The starting design is an antibody Fv whose heavy and light loops sit across the strands of a bacterial DUF7718 domain-containing protein, with the heavy chain also reaching a helix. All structures and binding changes here are computed from predicted interfaces, not measured.

Target: MGEKFWIQDFETGLDRLRVHFISDHGQIKAIFVIQYEAYIDGKWRPIIRFDEAHGFFHKDIMSPSGEKEKIAKSESDKGLALTQAIEDIKNQWRSYRQRYEDKYYGNK

Starting design: VH: QVELVQSGAEVKKPGESLKISCKGSGYTSTLDFIGWVRQAPGKGLEWMGEINPFISFIEYSPSFQGQVTISADKSISTAYLQWSSLKASDTAMYYCARSSLYVLAYDYWGQGTLVTVSS VL: DIALTQPASVSGSPGQSITISCTGTSSDIRLLNNISWYQQHPGKAPKLMIYEASTRPSGVSNRFSGSKSGNTASLTISGLQAEDEADYYCSSWVNSEQIWVFGGGTKLTVL

Folding the sequences together gives this model.
């Protein structure tokens, strides 16, 4: 089994993508995490997380309160699931950050 | 069938710029990474960096960070390696190679581009 | 610094088995799990022989096998043939550094 992990900083230096998975015999064996993180109020905070916790691949939309909106993902091919998760984050991370910050600063 | 076809050999002088290319065919997967590997005459393989333009991924070896630019044009399935100012020590064979999230290795290689930089 | 160390050369006779070692400078077990092996004939591009320490890609002879123990990965070539004479490189994706690293290479001579 192979294991690949990387963090990709976005051009802002305050936003990043975290990817961690295991491969085996030419297939994705497990997706540990695909996560968009933002530097907010002195800390790196998880904003969007994809993983296979609870036995199925899902997307968590994080809130500053600790609540999560959990969305099940139906893609059964783990390679496609991983790619789609990265594209979701790459295409929408600014909106995800804004939604989280509105709650963080608006409710503080 | 993945194929990687590189641009032809180059003979340059120190201080000149250069951009070499690696055109892929037989793949369209967003899972594919194109790496650049240097081999100086009589020496071993050195990883320079890799790119996946579909996920906006670029990573450089610390030894080459700031020395070269890796880029891609995904519309024509082509990756590039570029120098703004060549040095004689840049004389080497340069390979491009493909890896994927499924195969954590370079399973397909271009034929190489020989770059000769002489004063 | 994460490095992969290989012997500069090994030799064997036709029909023998030989082993090429690749030793990591890190005790991180994941470094060896990501080991791949490449064969390079003179003037030619490298060819992938083994990935994920022991997995053989399609089209590679079963005379080539990979293993790992401790901090060392090994490429074993059984039934040595003249065409096996080449340079061999190990490589790994190093998670802690987010880079690929190549070993220094081993020249295999078939006597």
């Amino acid at each position: 089994m192979g294991e690949k992990f990387w963090i990709q900083d976005f051009e802002t230096g305050l936003d990043r993508l975290r990817v961690h998975f295991i491969s085996d015999h030419g297939q994705i064996k497990a997706i540990f995490v695909i996560q968009y993180e933002a530097y907010i109020d002195g800390k790196w905070r998880p904003i969007i997380r994809f993983d296979e916790a609870h036995g199925f691949f899902h997307k968590d939309i994080m809130s500053p309160s600790g609540e999560k909106e959990k969305i099940a993902k139906s893609e059964s091919d783990k390679g496609l699931a991983l790619t789609q998760a990265i594209e979701d984050i790459k295409n929408q991370w600014r909106s995800y950050r804004q939604r989280y910050e509105d709650k963080y600063y608006g409710n503080k | 069938q993945v194929e990687l076809v590189q641009s032809g050999a180059e003979v340059k002088k120190p201080g000149e710029s250069l951009k070499i290319s690696c055109k892929g065919s037989g793949y369209t997967s967003t899972l594919d990474f194109i790496g650049w590997v240097r081999q100086a005459p009589g020496k071993g393989l050195e990883w320079m960096g890799e790119i996946n333009p579909f996920i906006s991924f670029i990573e450089y070896s610390p030894s080459f960070q700031g020395q070269v630019t890796i880029s891609a044009d995904k519309s024509i399935s082509t990756a590039y390696l570029q120098w703004s100012s060549l040095k004689a020590s840049d004389t080497a064979m340069y390979y491009c190679a493909r890896s994927s999230l499924y195969v954590l290795a370079y399973d397909y290689w271009g034929q190489g581009t020989l770059v000769t930089v002489s004063s | 610094d994460i490095a992969l160390t290989q012997p500069a050369s090994v030799s064997g006779s036709p029909g023998q088995s030989i082993t090429i070692s690749c030793t990591g400078t890190s005790s991180d077990i994941r470094l060896l799990n990501n080991i791949s092996w490449y064969q390079q004939h003179p003037g030619k591009a490298p060819k992938l022989m083994i990935y994920e320490a022991s997995t053989r890609p399609s089209g590679v002879s079963n005379r080539f096998s990979g293993s790992k123990s401790g901090n060392t990965a090994s490429l074993t070539i059984s039934g040595l043939q003249a065409e096996d004479e080449a340079d061999y490189y190990c490589s790994s994706w190093v998670n802690s550094e987010q880079i690929w690293v190549f070993g220094g290479g081993t020249k295999l001579t078939v006597l």

Binder residues carry H: (heavy) or L: (light), and target residues have no prefix. Numbering is sequential along each chain. Each mutant is made from the template, the best design so far.

If I introduce L:E52K, does binding go down?

Result: Yes, predicted binding drops sharply. In CDR-L2, L:E52 rests against M1 and D24 and hydrogen-bonds to S23 and the H25 backbone. Lysine might seem a better neighbour for acidic D24, but the mutant has no reliable pose. The glutamate's hydrogen bonds may outweigh its charge repulsion.

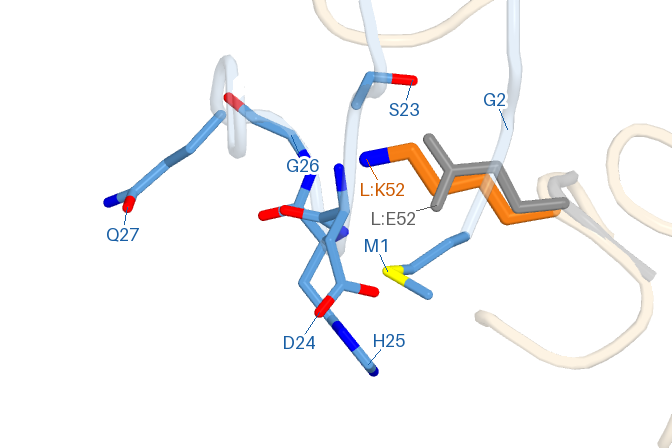
L:E52K overlaid on the template's pose near S23, D24 and H25, with the old side chain gray, the new one orange and target residues blue. Each close-up shows one of several predicted models, with close polar atoms joined by dashes; the text goes by what most predictions agree on, which may be fewer bonds.

Would H:Y102E strengthen the binder's grip?

Result: No, predicted binding stays roughly where it was. The CDR-H3 tyrosine lies against G26, Q27, I28 and G79 and hydrogen-bonds to D77. Glutamate keeps only I28, and other heavy-chain contacts with G79, T83 and K90 disappear. The contacts don't explain why this costs so little.

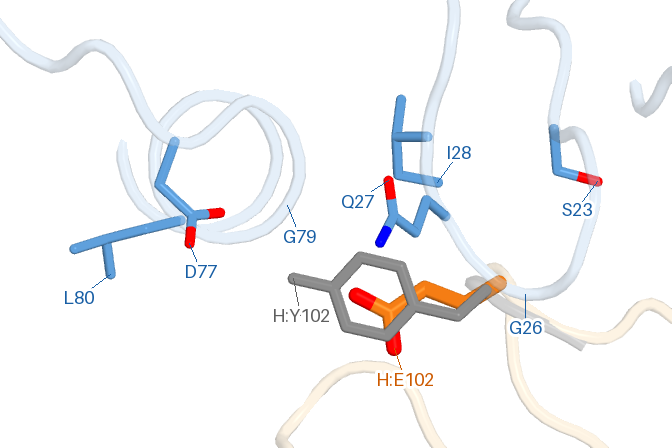
H:Y102E with G26, Q27, I28, D77 and G79.

What is the expected effect of L:W93P?

Result: It is expected to diminish binding greatly. This CDR-L3 tryptophan presses against K4 and hydrogen-bonds to the F5 backbone. The mutant cannot be placed confidently, plausibly because proline offers neither a broad ring nor a hydrogen-bond donor.

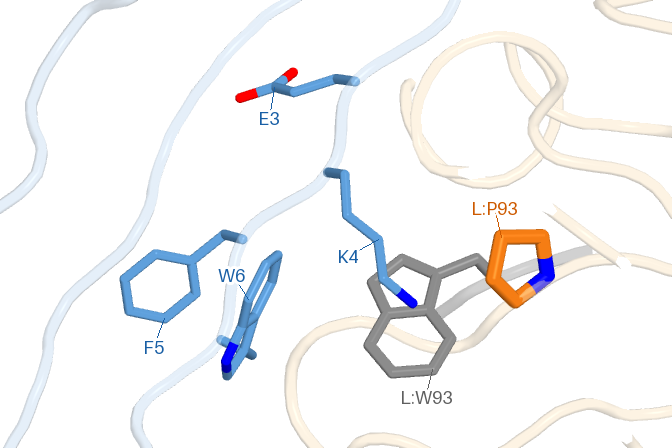
L:W93P with E3, K4, F5 and W6.

How does H:F57S alter the interaction?

Result: The modelled interaction is diminished. H:F57 in CDR-H2 leans on W6, one aromatic side chain against another. Small, polar serine probably cannot cover that surface, though the mutant's pose is too uncertain to tell.

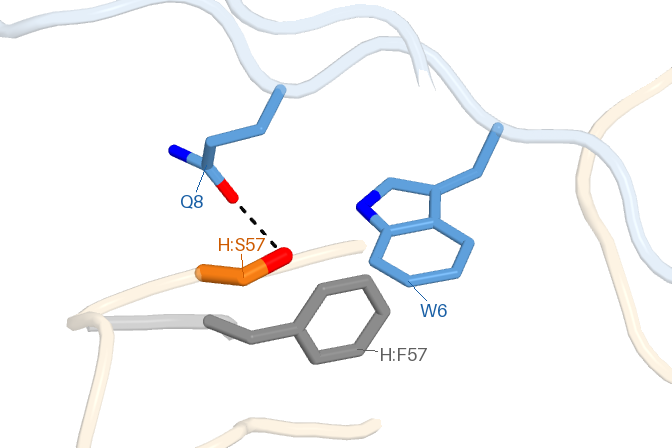
H:F57S beside W6 and Q8.

Does L:W93K raise binding?

Result: It doesn't; predicted binding falls steeply. No dependable pose emerges to show what replaces the tryptophan's contacts with K4 and F5. A positive charge beside K4 may hurt, but proline fares as badly, so losing the ring is the likelier shared cause.

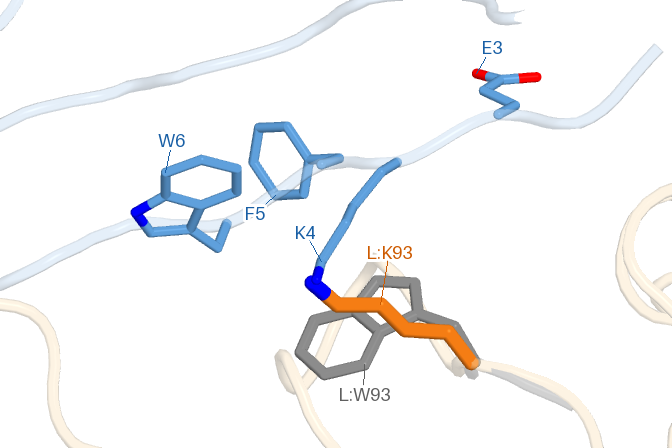
L:W93K overlaid on the template's pose near K4 and F5.

If I introduce H:L101I, does binding go down?

Result: No, predicted binding goes up substantially, and this mutant becomes the template. The CDR-H3 leucine touches F21 and L82, and isoleucine keeps these while adding I28. Branching closer to the backbone seems to suit this hydrophobic patch between strands and helix.

Elsewhere, H:F33 meets W6 and H:F54 makes a backbone hydrogen bond to K90, although H:K74 now brings a like charge near K90. H:L31 leaves G79, H:S56 leaves K90, and H:Y102 loses its bond to D77, so the gain may partly reflect a wider resettling.

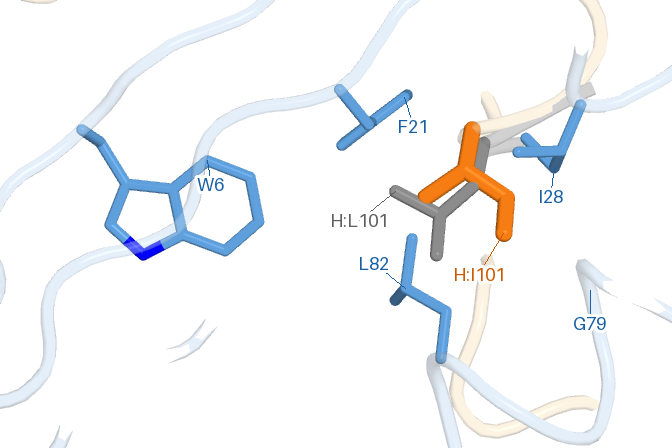
H:L101I among F21, I28 and L82.

Would L:T55N tighten the hold on the target?

Result: No, computed binding hardly moves. Threonine in CDR-L2 only grazes H25, whereas asparagine rests against it and forms a hydrogen bond. That bond may merely repay the cost of displacing water, and the template keeps threonine.

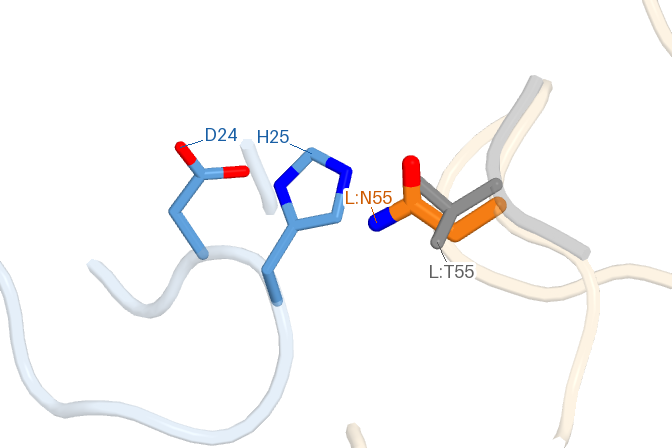
L:T55N next to D24 and H25.

What should we expect from L:L32Y?

Result: It is expected to enhance binding, and it is carried forward. The CDR-L1 leucine has no consistent target contact, while tyrosine reaches E3 and F5. Its longer, aromatic side chain probably covers strand surface that leucine misses. Meanwhile, L:T55 gains packing and a hydrogen bond with H25, and H:K74 is no longer close to K90. The L:R30 salt bridge to E3 and the H:F54 bond to K90 are lost.

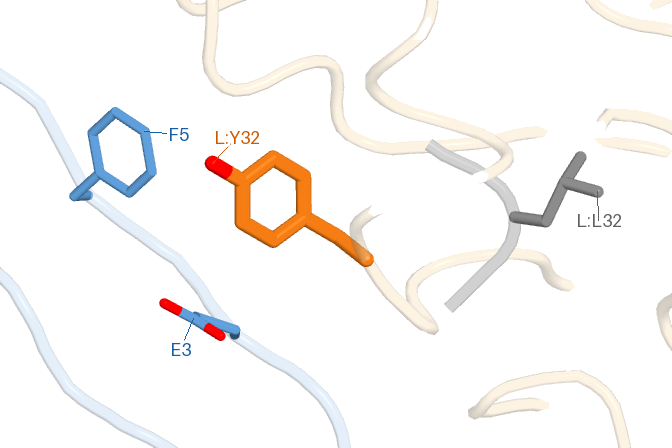
L:L32Y near E3 and F5, with the previous binder overlaid on the new pose.

How does H:Y102T change the interaction?

Result: The predicted interaction is weakened. Threonine keeps I28 and hydrogen-bonds to the G26 backbone, but gives up the ring's packing against G26, Q27 and G79. New contacts form elsewhere with H25, G26 and K90, yet H:E50 loses its salt bridge to K4, H:I101 loses I28 and H:L104 loses E3. Since glutamate is tolerated here in the starting design, these indirect losses may matter more than the missing ring.

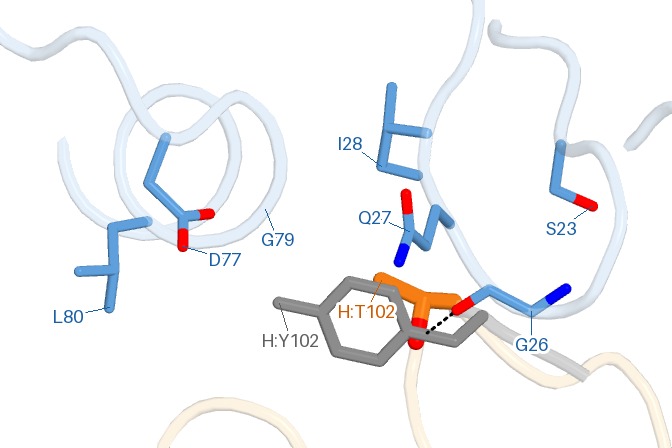
H:Y102T with G26, Q27, I28 and G79.

Does H:E50W raise binding?

Result: It doesn't; modelled binding is far lower. H:E50 in CDR-H2 forms a salt bridge with K4. Tryptophan removes the charge and adds bulk, either of which could explain why the mutant finds no convincing pose.

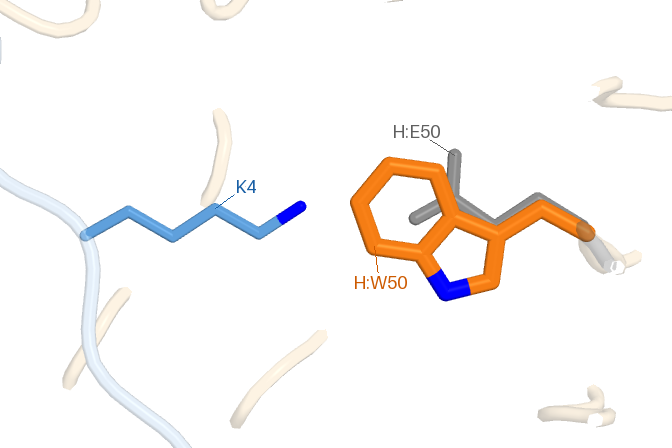
H:E50W overlaid on the template's pose beside K4.

If I make H:F54H, does binding drop?

Result: No, it is predicted to hold steady. Neither ring keeps a stable target contact from this CDR-H2 position, which probably leaves little to gain or lose. The template is unchanged.

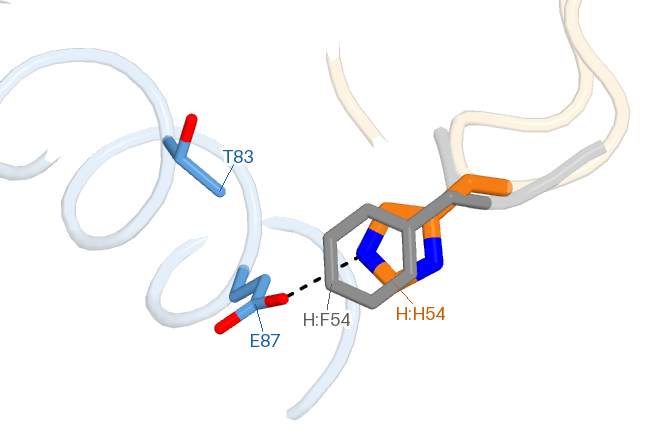
H:F54H with T83 and E87.

Would L:N95R strengthen the grip?

Result: No, the predicted grip is much weaker. In CDR-L3, asparagine hydrogen-bonds to the backbone of E3 and F5 and nestles against K4 and F5. Arginine still touches F5 and gains a salt bridge to E3 and a hydrogen bond to H20, while the heavy chain adds contacts with K4, W6 and K90. However, the asparagine's backbone bonds vanish and L:Y32 loses F5. A short amide matched to the strand's backbone appears to be worth more than all those additions.

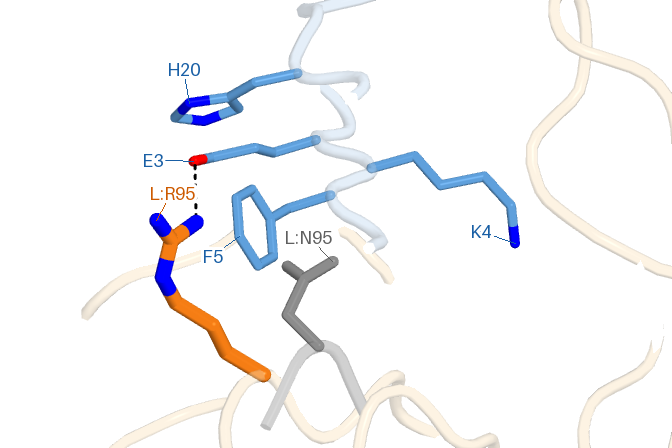
L:N95R with E3, K4, F5 and H20.

What effect should H:L104Y have?

Result: It is expected to reduce binding severely. This CDR-H3 leucine fits against G2, E3, K4 and F21. Tyrosine may be too large for the space, though there is no trustworthy pose to confirm that.

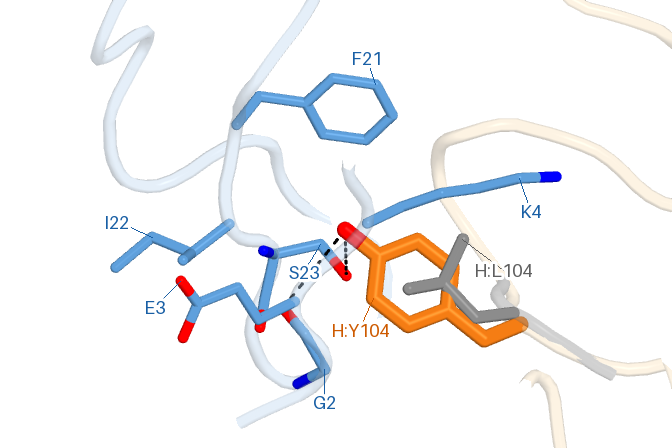
H:L104Y among G2, E3, K4 and F21.

How does H:L104I alter the interaction?

Result: The computed interaction is enhanced, and the mutation joins the template. Isoleucine retains G2, E3 and K4 but loses F21, so the contacts alone don't explain the gain. Together with the tyrosine mutant, it suggests a site that favors a compact aliphatic shape.

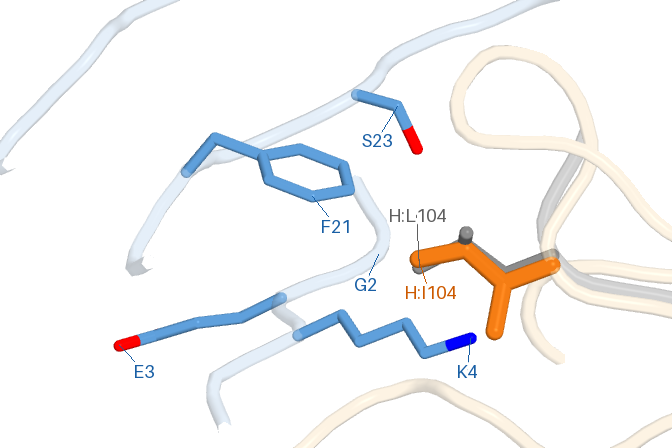
H:L104I among G2, E3, K4 and F21.

Does H:T30K raise binding?

Result: It doesn't; predicted binding is about flat, so threonine stays. From CDR-H1, it just brushes T83 and E87 on the helix, whereas lysine forms a salt bridge with E87. Competition from water may leave that pairing with little net value.

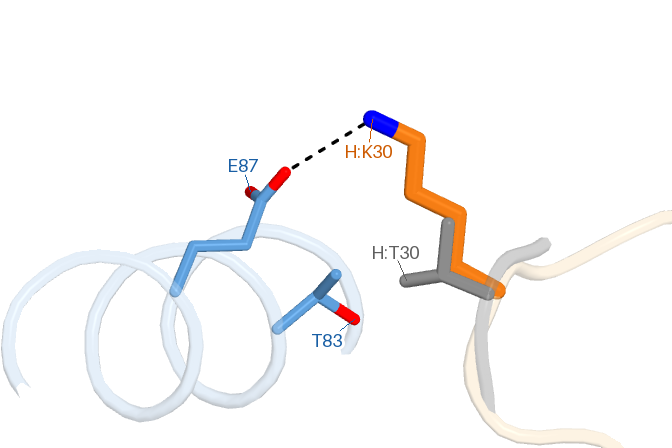
H:T30K beside T83 and E87.

If I introduce L:T55V, does binding go down?

Result: No, modelled binding holds steady, and the template stands. Valine sits against H25 as the similarly shaped threonine does, and L:Y51 gains a hydrogen bond to the G26 backbone. With asparagine also making little difference, polarity seems unimportant here.

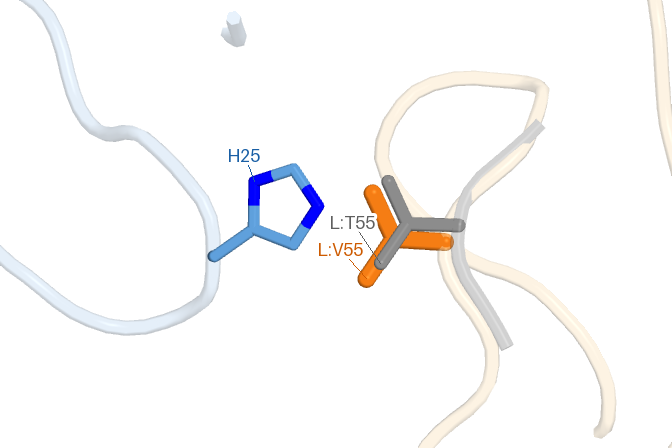
L:T55V beside H25.

The best design combines H:L101I, L:L32Y and H:L104I. It has a confidently modelled interface and is predicted to bind far better than the start.

Final design: VH: QVELVQSGAEVKKPGESLKISCKGSGYTSTLDFIGWVRQAPGKGLEWMGEINPFISFIEYSPSFQGQVTISADKSISTAYLQWSSLKASDTAMYYCARSSIYVIAYDYWGQGTLVTVSS VL: DIALTQPASVSGSPGQSITISCTGTSSDIRLYNNISWYQQHPGKAPKLMIYEASTRPSGVSNRFSGSKSGNTASLTISGLQAEDEADYYCSSWVNSEQIWVFGGGTKLTVL

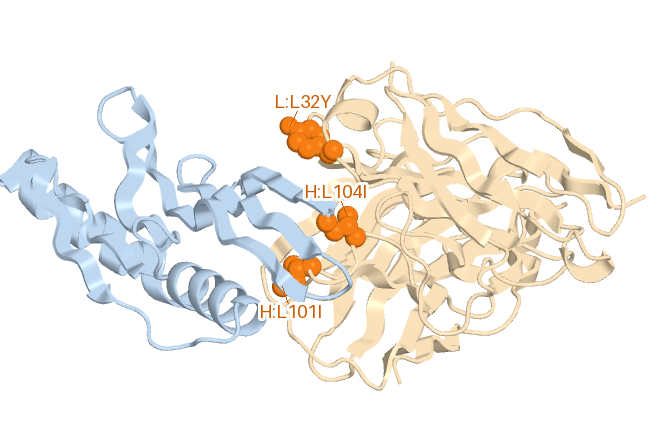
The final complex, with the target pale blue, the binder pale orange and the side chains that differ from the start as orange spheres.

So what does this target want from a binder? The predictions favor closely fitted hydrophobic side chains in CDR-H3: isoleucine at H:101 against F21, I28 and L82, and at H:104 against G2, E3 and K4. Along the target's first strand, they favor aromatics, with L:Y32 on E3 and F5, L:W93 on K4 and H:F57 on W6. They also favor keeping L:N95 for the strand's backbone, H:E50 for the charge of K4, and L:E52 for the H25 backbone, despite nearby D24.

The same predictions argue against a bulky ring at H:50 or H:104, removing the ring at L:93 or H:57, threonine at H:102, and long, positive side chains at L:52 or L:95. The mutations tried at H:30, H:54 and L:55 change little, even when they add a salt bridge or hydrogen bond. On this surface, predicted gains come from refining the shape of the packing while preserving the key polar contacts.